The target is a Peptidase S74 domain-containing protein from Pseudonocardiaceae, possibly one domain of it: MTDRTVLARVRELRGVTWDWKADGARGIGVIAQDVEKVFPDAVVTGEDGYLRVDYHGLVGVLVEAVKELAERVEELERRDRP

The starting binder is a nanobody (VHH): QVKLEESGGGSVQAGGSLRLSCAASGHISEILQMGWFRQVPGKEREGVARITIDSGRTWYADSVRDRFTISQDNAKNTVYLQMNSLKLEDTAIYYCTLPYIPSLPSPTIYDVWGQGTQVTVSS

Computed backbone of the complex, before any changes:
């Protein structure tokens, strides 16, 4: 189904902070709704109905994205050295 | 500033129905989810129902599943909670809540809560 690379899917995520007035919680991460679209297995629904991200799973995803990016850089560097 | 306009609360006999609504307005770039928590005084608040605005995906607490239905009107940034077969234990203050992004390109998500709507179920 998805023919997009892991890197292409990671690019759909938005890095954000949050600032919860209800309990004073602050943090940094990604938007769970974005993650659900491209990495649904990394999202869980909490007992309160809010979506939450499994960040440990995203570490593995990011490793693969970085490897793909490195391959792209190596390819571009070969093209730049005729 | 984001504001929530809640309506639809009140008193009803057990077995009856009520419909809550919640409309969001103000400086909003994106609403992620909308829904309700409820709280009985002296107890912790609990989630009741939520809908993810983009996908329409719904979630319900087990205590209300099959009795409550959440729906949305995307054109009006409004959600509705149809509450059927009401029970005494549904008596609570119902708070509309949502996470939102106020501006683009914004890296910050905020929450906003309504003032609360009393729902009272009597025998």

The site on the target spans helix residues Q33, E36 and K37, strand residues T17 to W20, T45, G46 and G49 to L51, and loop residues R14 to V16, K21, A22, I31, E47 and D48. Numbering is sequential along each chain and follows no antibody scheme.

All structures and outcomes here are computed predictions, not measurements. Each step changes the reference, the best binder so far, and is compared with it.

## Step 1

Q: What happens to predicted binding if we go with P to I at position 99?

A: It improves, and I99 enters the reference. In CDR3, P99 packs against target W20 and Y50, while I99 keeps only W20. The contacts alone do not explain the gain, though a branched hydrophobic side chain may suit this aromatic patch.

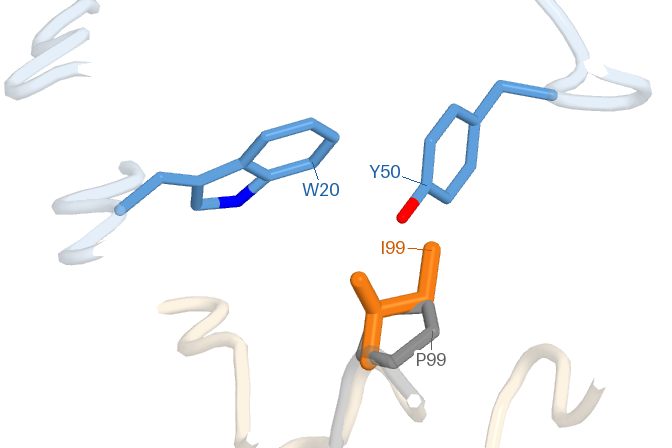
P to I at position 99 beside target W20 and Y50, with the old side chain gray, the new one orange and target residues blue. Throughout, dashed lines are the polar contacts of just the one model drawn; the description keeps to bonds found in a majority of the models.

## Step 2

Q: Would you keep or drop Y to F at position 110?

A: Either way, predicted binding barely shifts, so the reference keeps Y110. Both rings rest against target D19, suggesting that the hydroxyl of this CDR3 residue adds little.

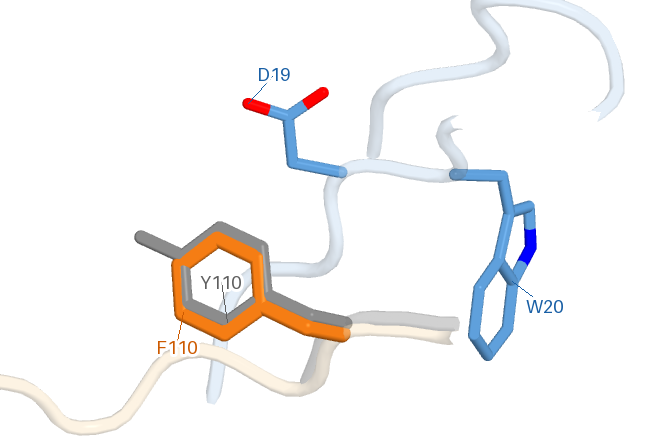
Y to F at position 110, with target D19 and W20.

## Step 3

Q: Classify the predicted effect on binding of R to G at position 57, I to L at 101, P to L at 107 and I to T at 109.

A: Greatly decreased, and the reference stands. There, CDR2's R57 forms a salt bridge with target E36, and I101 grazes target R14 and I31. The backbones of P107 and I109 hydrogen-bond to the target strand at T17 and D19, and I109 packs against target V16 and W18. The variant has no reliable placement. Lost charge and hydrophobic bulk are plausible causes, but no change is isolated.

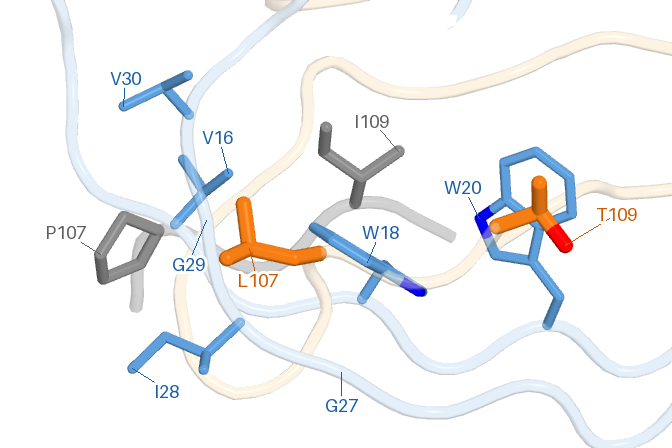
I to T at position 109 and P to L at 107, overlaid on the earlier pose, with target V16, W18, W20 and G27 to V30.

## Step 4

Q: Can I order R to I at position 50, R to S at 57, P to Y at 107 and I to G at 109 without expecting to lose binding?

A: No, predicted binding drops sharply, so none is kept. In the reference, CDR2's R50 lies against target G49 and Y50. The variant cannot be docked with confidence. It again lacks R57's charge for target E36, and glycine leaves position 109 no side chain for packing, though any of the changes could contribute.

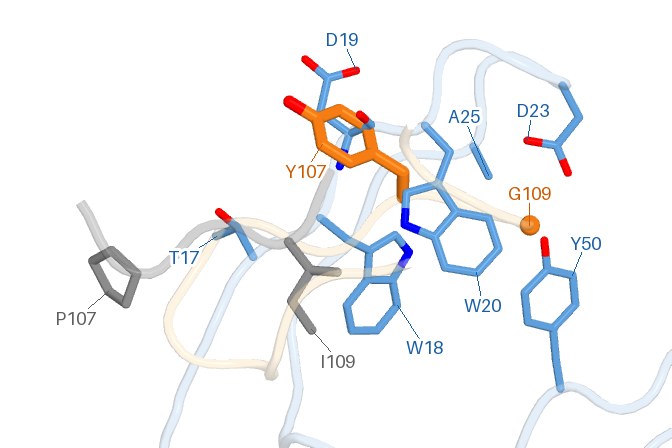
I to G at position 109 and P to Y at 107, overlaid on the earlier pose, with target T17 to W20, D23, A25 and Y50.

## Step 5

Q: How does predicted affinity respond to L to I at position 32, T to D at 52 and Y to E at 110?

A: It rises, and all three join the reference. In CDR1, I32 keeps leucine's contact with target I31 and adds target Q33. In CDR2, T52 only brushes target Q33 and L51, whereas D52 packs against that glutamine and hydrogen-bonds to it, despite the like charge of target E36 nearby. E110 trades packing on target D19 for a salt bridge with target K21. Binder I99 also gains target Y50, and I109 gains target W20. Better polar pairing may help, but the credit belongs to the set.

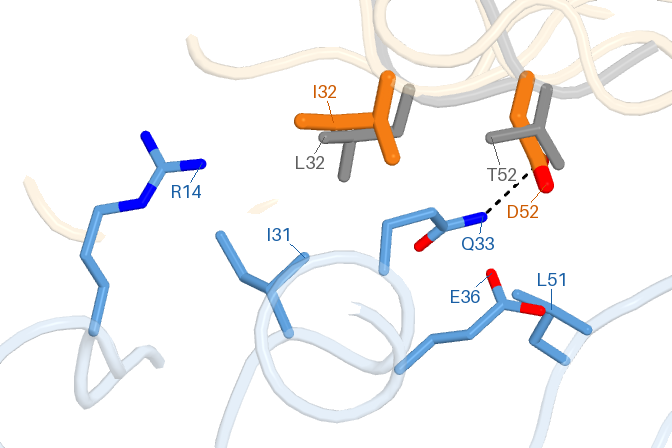
L to I at position 32 and T to D at 52, with target R14, I31, Q33, E36 and L51.

## Step 6

Q: What happens to predicted binding with D to P at position 52?

A: It weakens, so D52 stays. Proline scarcely reaches target Q33 and cannot replace aspartate's hydrogen bond. Binder Q33 switches its hydrogen bond from the target's G49 backbone to target Q33, and I109 loses its backbone bond to target D19. Removing the like charge near target E36 and gaining R57 packing there apparently do not compensate.

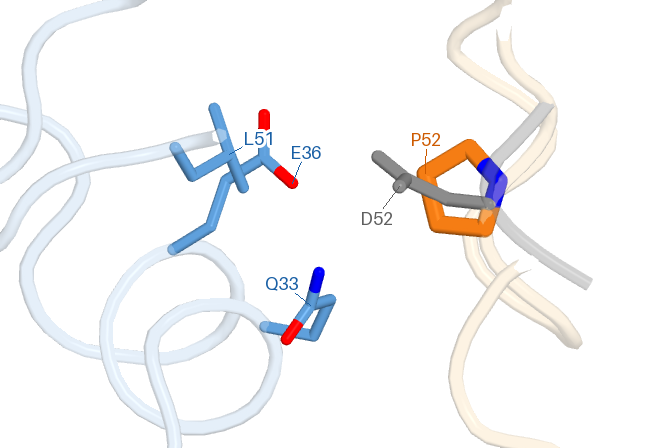
D to P at position 52, with target Q33, E36 and L51.

## Step 7

Q: Would you keep or drop Q to K at position 33, D to Q at 54 and W to R at 59?

A: Drop them; predicted binding suffers badly. In the reference, CDR1's Q33 hydrogen-bonds to the target's G49 backbone. In CDR2, D54 forms a salt bridge with target K37, and W59 covers target T45 and E47 to G49. No dependable pose emerges for the variant. Added positive charge might seem to suit target E47 and D48, but the set gives up a charge pair and a broad ring.

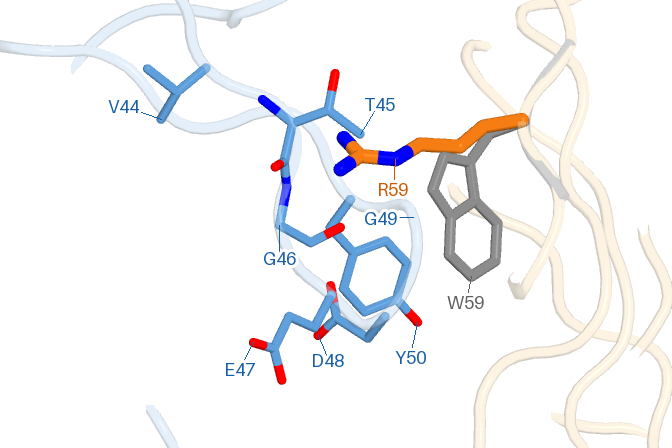
W to R at position 59, overlaid on the earlier pose, with target V44 to Y50.

## Step 8

Q: Classify the predicted effect on binding of I to L at position 32, D to N at 52, I to P at 99 and E to Y at 110.

A: Greatly decreased, leaving the reference as it is. L32 still touches target I31 and Q33, but N52 loses the hydrogen bond to target Q33, only skimming it and target L51. P99 keeps target W20 but loses Y50, and Y110 rests on target D19 instead of pairing with K21. These losses probably add up, with positions 32, 99 and 110 back at their starting residues.

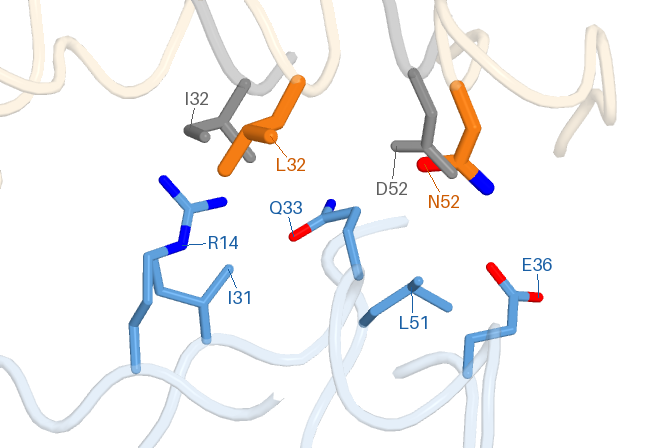
D to N at position 52 and I to L at 32, with target R14, I31, Q33, E36 and L51.

## Step 9

Q: Can I order S to Y at position 29, I to Y at 99, P to L at 107 and I to L at 109 without expecting to lose binding?

A: Yes, binding is predicted to improve, and this becomes the reference. Y99 keeps the packing against target W20 and Y50 and adds a hydrogen bond to target Q33. L107, like proline, contacts target V16 and pairs with the T17 backbone. L109 still packs against target V16, W20 and I31, keeping the backbone bond to T17 but losing that to D19. Neither residue at CDR1 position 29 makes lasting contact. Y99, offering both a ring and a hydroxyl, is a plausible contributor, but it is not tested alone.

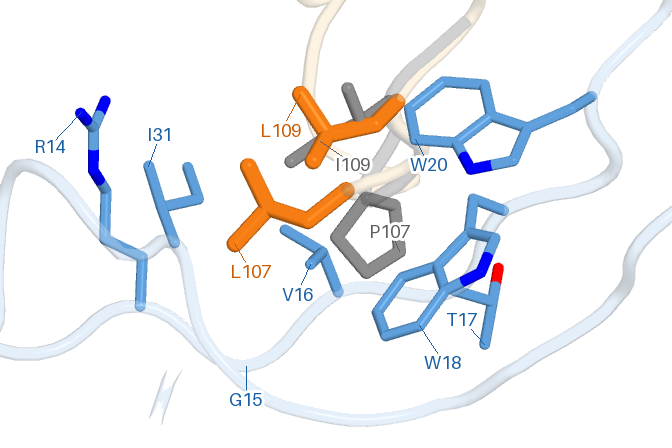
I to L at position 109 and P to L at 107, with target R14 to W18, W20 and I31.

## Step 10

Q: How does predicted affinity respond to I to L at position 32, D to N at 52, Y to P at 99 and L to P at 107?

A: It falls steeply, and the reference holds. The variant's position on the target is uncertain. The changes replace I32, which packs against target I31 and Q33, and L107, which contacts target V16. They also replace D52 and Y99, both hydrogen-bonded to target Q33, so weaker support around that glutamine may be involved.

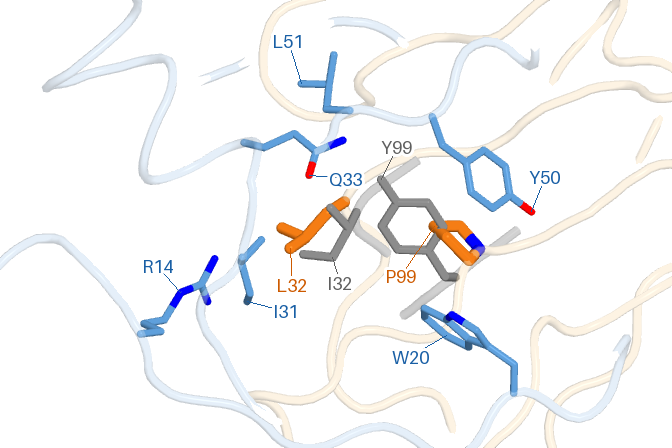
Y to P at position 99 and I to L at 32, overlaid on the earlier pose, with target R14, W20, I31, Q33, Y50 and L51.

## Step 11

Q: What happens to predicted binding with D to Y at position 52?

A: It gets much weaker, so D52 stays. Y52 packs against target Q33 and L51 and hydrogen-bonds to the L51 backbone, while R50 gains a bond to the target's D48 backbone. However, the hydrogen bonds from position 52 and Y99 to target Q33 disappear, as does binder Q33's bond to target G49. The bulky ring seems to disrupt a polar network worth more than the new contacts.

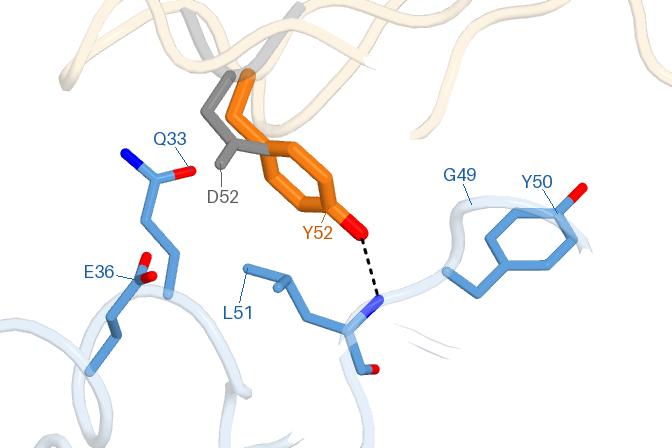
D to Y at position 52, with target Q33, E36 and G49 to L51.

## Step 12

Q: Would you keep or drop D to I at position 54, R to L at 57, I to V at 101 and D to T at 111?

A: Drop them; predicted binding is far poorer, with no trustworthy pose. In the reference, D54 pairs with target K37, and R57 pairs with target E36 and hydrogen-bonds to T45. In CDR3, I101 contacts target I31, while D111 packs against target W20 and K21 and hydrogen-bonds to the K21 and A22 backbone. Stripping these charges probably hurts, though the individual costs are unknown.

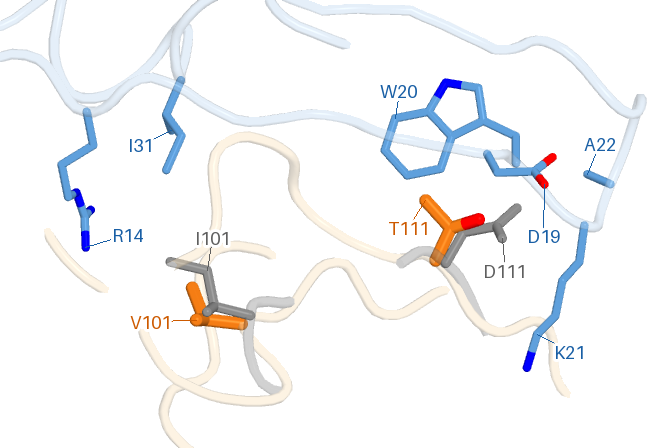
D to T at position 111 and I to V at 101, overlaid on the earlier pose, with target R14, D19 to A22 and I31.

## Step 13

Q: Classify the predicted effect on binding of E to P at position 30.

A: Greatly decreased, so E30 remains. This CDR1 glutamate forms a salt bridge with target R14, whereas proline makes no stable contact. L109 gains packing against target W18, to no net benefit. The lost charge pair is the likely cause, though proline may also distort the loop.

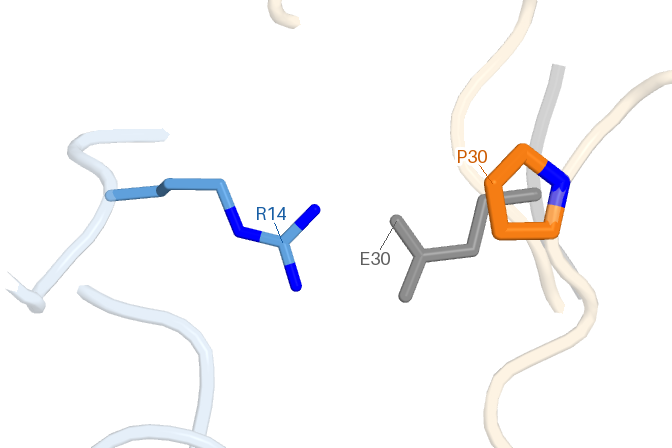
E to P at position 30, with target R14.

## Step 14

Q: Can I order E to Y at position 30, I to T at 32 and L to Q at 107 without expecting to lose binding?

A: No, predicted binding drops sharply, and none is carried forward. The variant finds no convincing placement. Y30 lacks the charge to pair with target R14, while T32 and Q107 put polar groups where hydrophobic side chains meet target I31 and V16. Each could contribute.

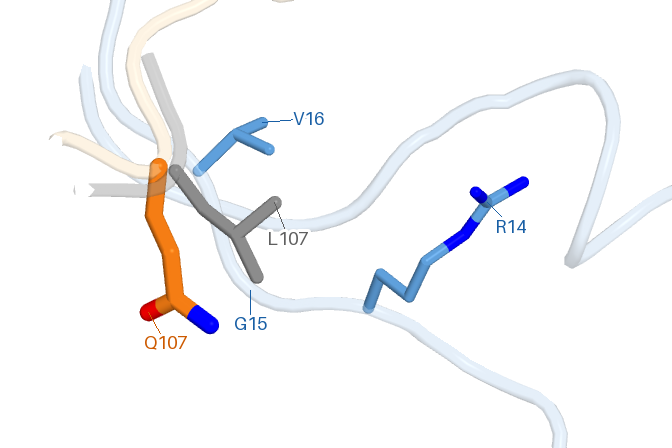
L to Q at position 107, with target R14, G15 and V16.

## Step 15

Q: How does predicted affinity respond to W to E at position 59?

A: It falls steeply, so W59 stays. Tryptophan covers target T45 and E47 to G49, but glutamate touches only G49. R50 gains a hydrogen bond to the target's G49 backbone, while binder Q33 loses its own. Framework F37 loses target D48, and Y99 loses its bond to target Q33. A smaller, negative side chain probably fits this acidic turn poorly.

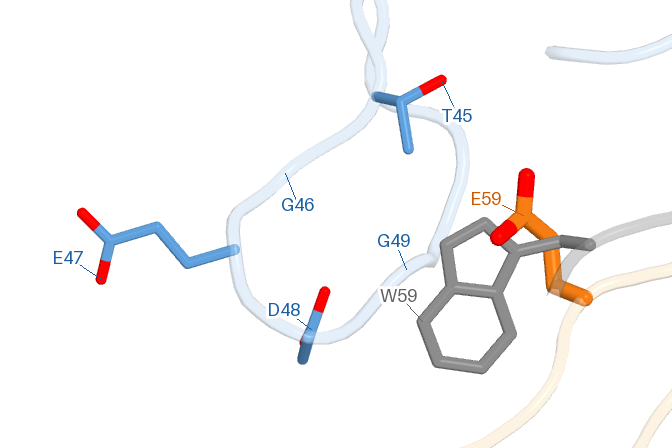
W to E at position 59, with target T45 to G49.

## Step 16

Q: What happens to predicted binding with R to H at position 57?

A: It weakens, and R57 is retained. Arginine forms a salt bridge with target E36 and a hydrogen bond to target T45, whereas histidine hardly reaches E36. Being shorter and mostly uncharged, it likely cannot do either job.

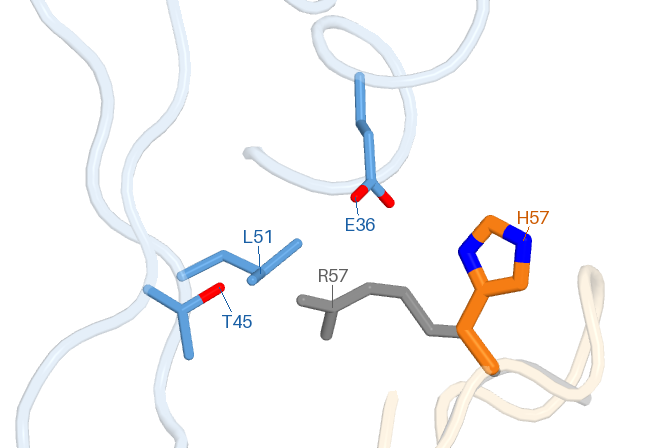
R to H at position 57, with target E36, T45 and L51.

## What the target wants

The best design overall comes from step 9: QVKLEESGGGSVQAGGSLRLSCAASGHIYEIIQMGWFRQVPGKEREGVARIDIDSGRTWYADSVRDRFTISQDNAKNTVYLQMNSLKLEDTAIYYCTLYYIPSLPSLTLEDVWGQGTQVTVSS

It carries Y29, I32, D52, Y99, L107, L109 and E110. Its predicted binding is far better than the starting design's, and its modelled interface is moderately confident.

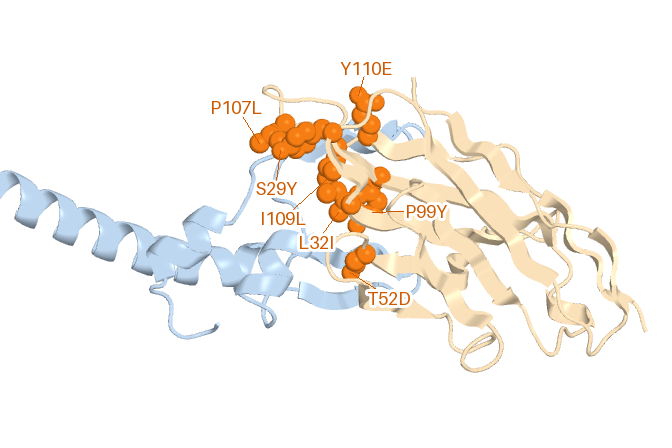
The whole final complex, with the target pale blue, the binder pale orange and side chains that differ from the start as orange spheres.

Single changes give the clearest guidance. The predictions favor acidic E30 facing target R14, long and positive R57 facing target E36, small and polar D52 bonding to target Q33, and the broad ring of W59 over target T45 to G49.

Mostly from grouped changes, they also favor hydrophobic residues at binder positions 32, 107 and 109 against target V16, W20 and I31, with CDR3 backbone pairing at target T17. Y99 suits target W20, Y50 and Q33, while D54 complements target K37 and D111 holds the target's K21 and A22 backbone. Evidence for Y29 and E110 is thinner, since neither shows a steady contact in the final model.

The predictions disfavor proline at binder positions 30 and 52, tyrosine at 52, histidine at 57 and glutamate at 59. They also argue against removing several charge pairs at once, or gaining packing at the expense of the hydrogen bonds around target Q33 and G49.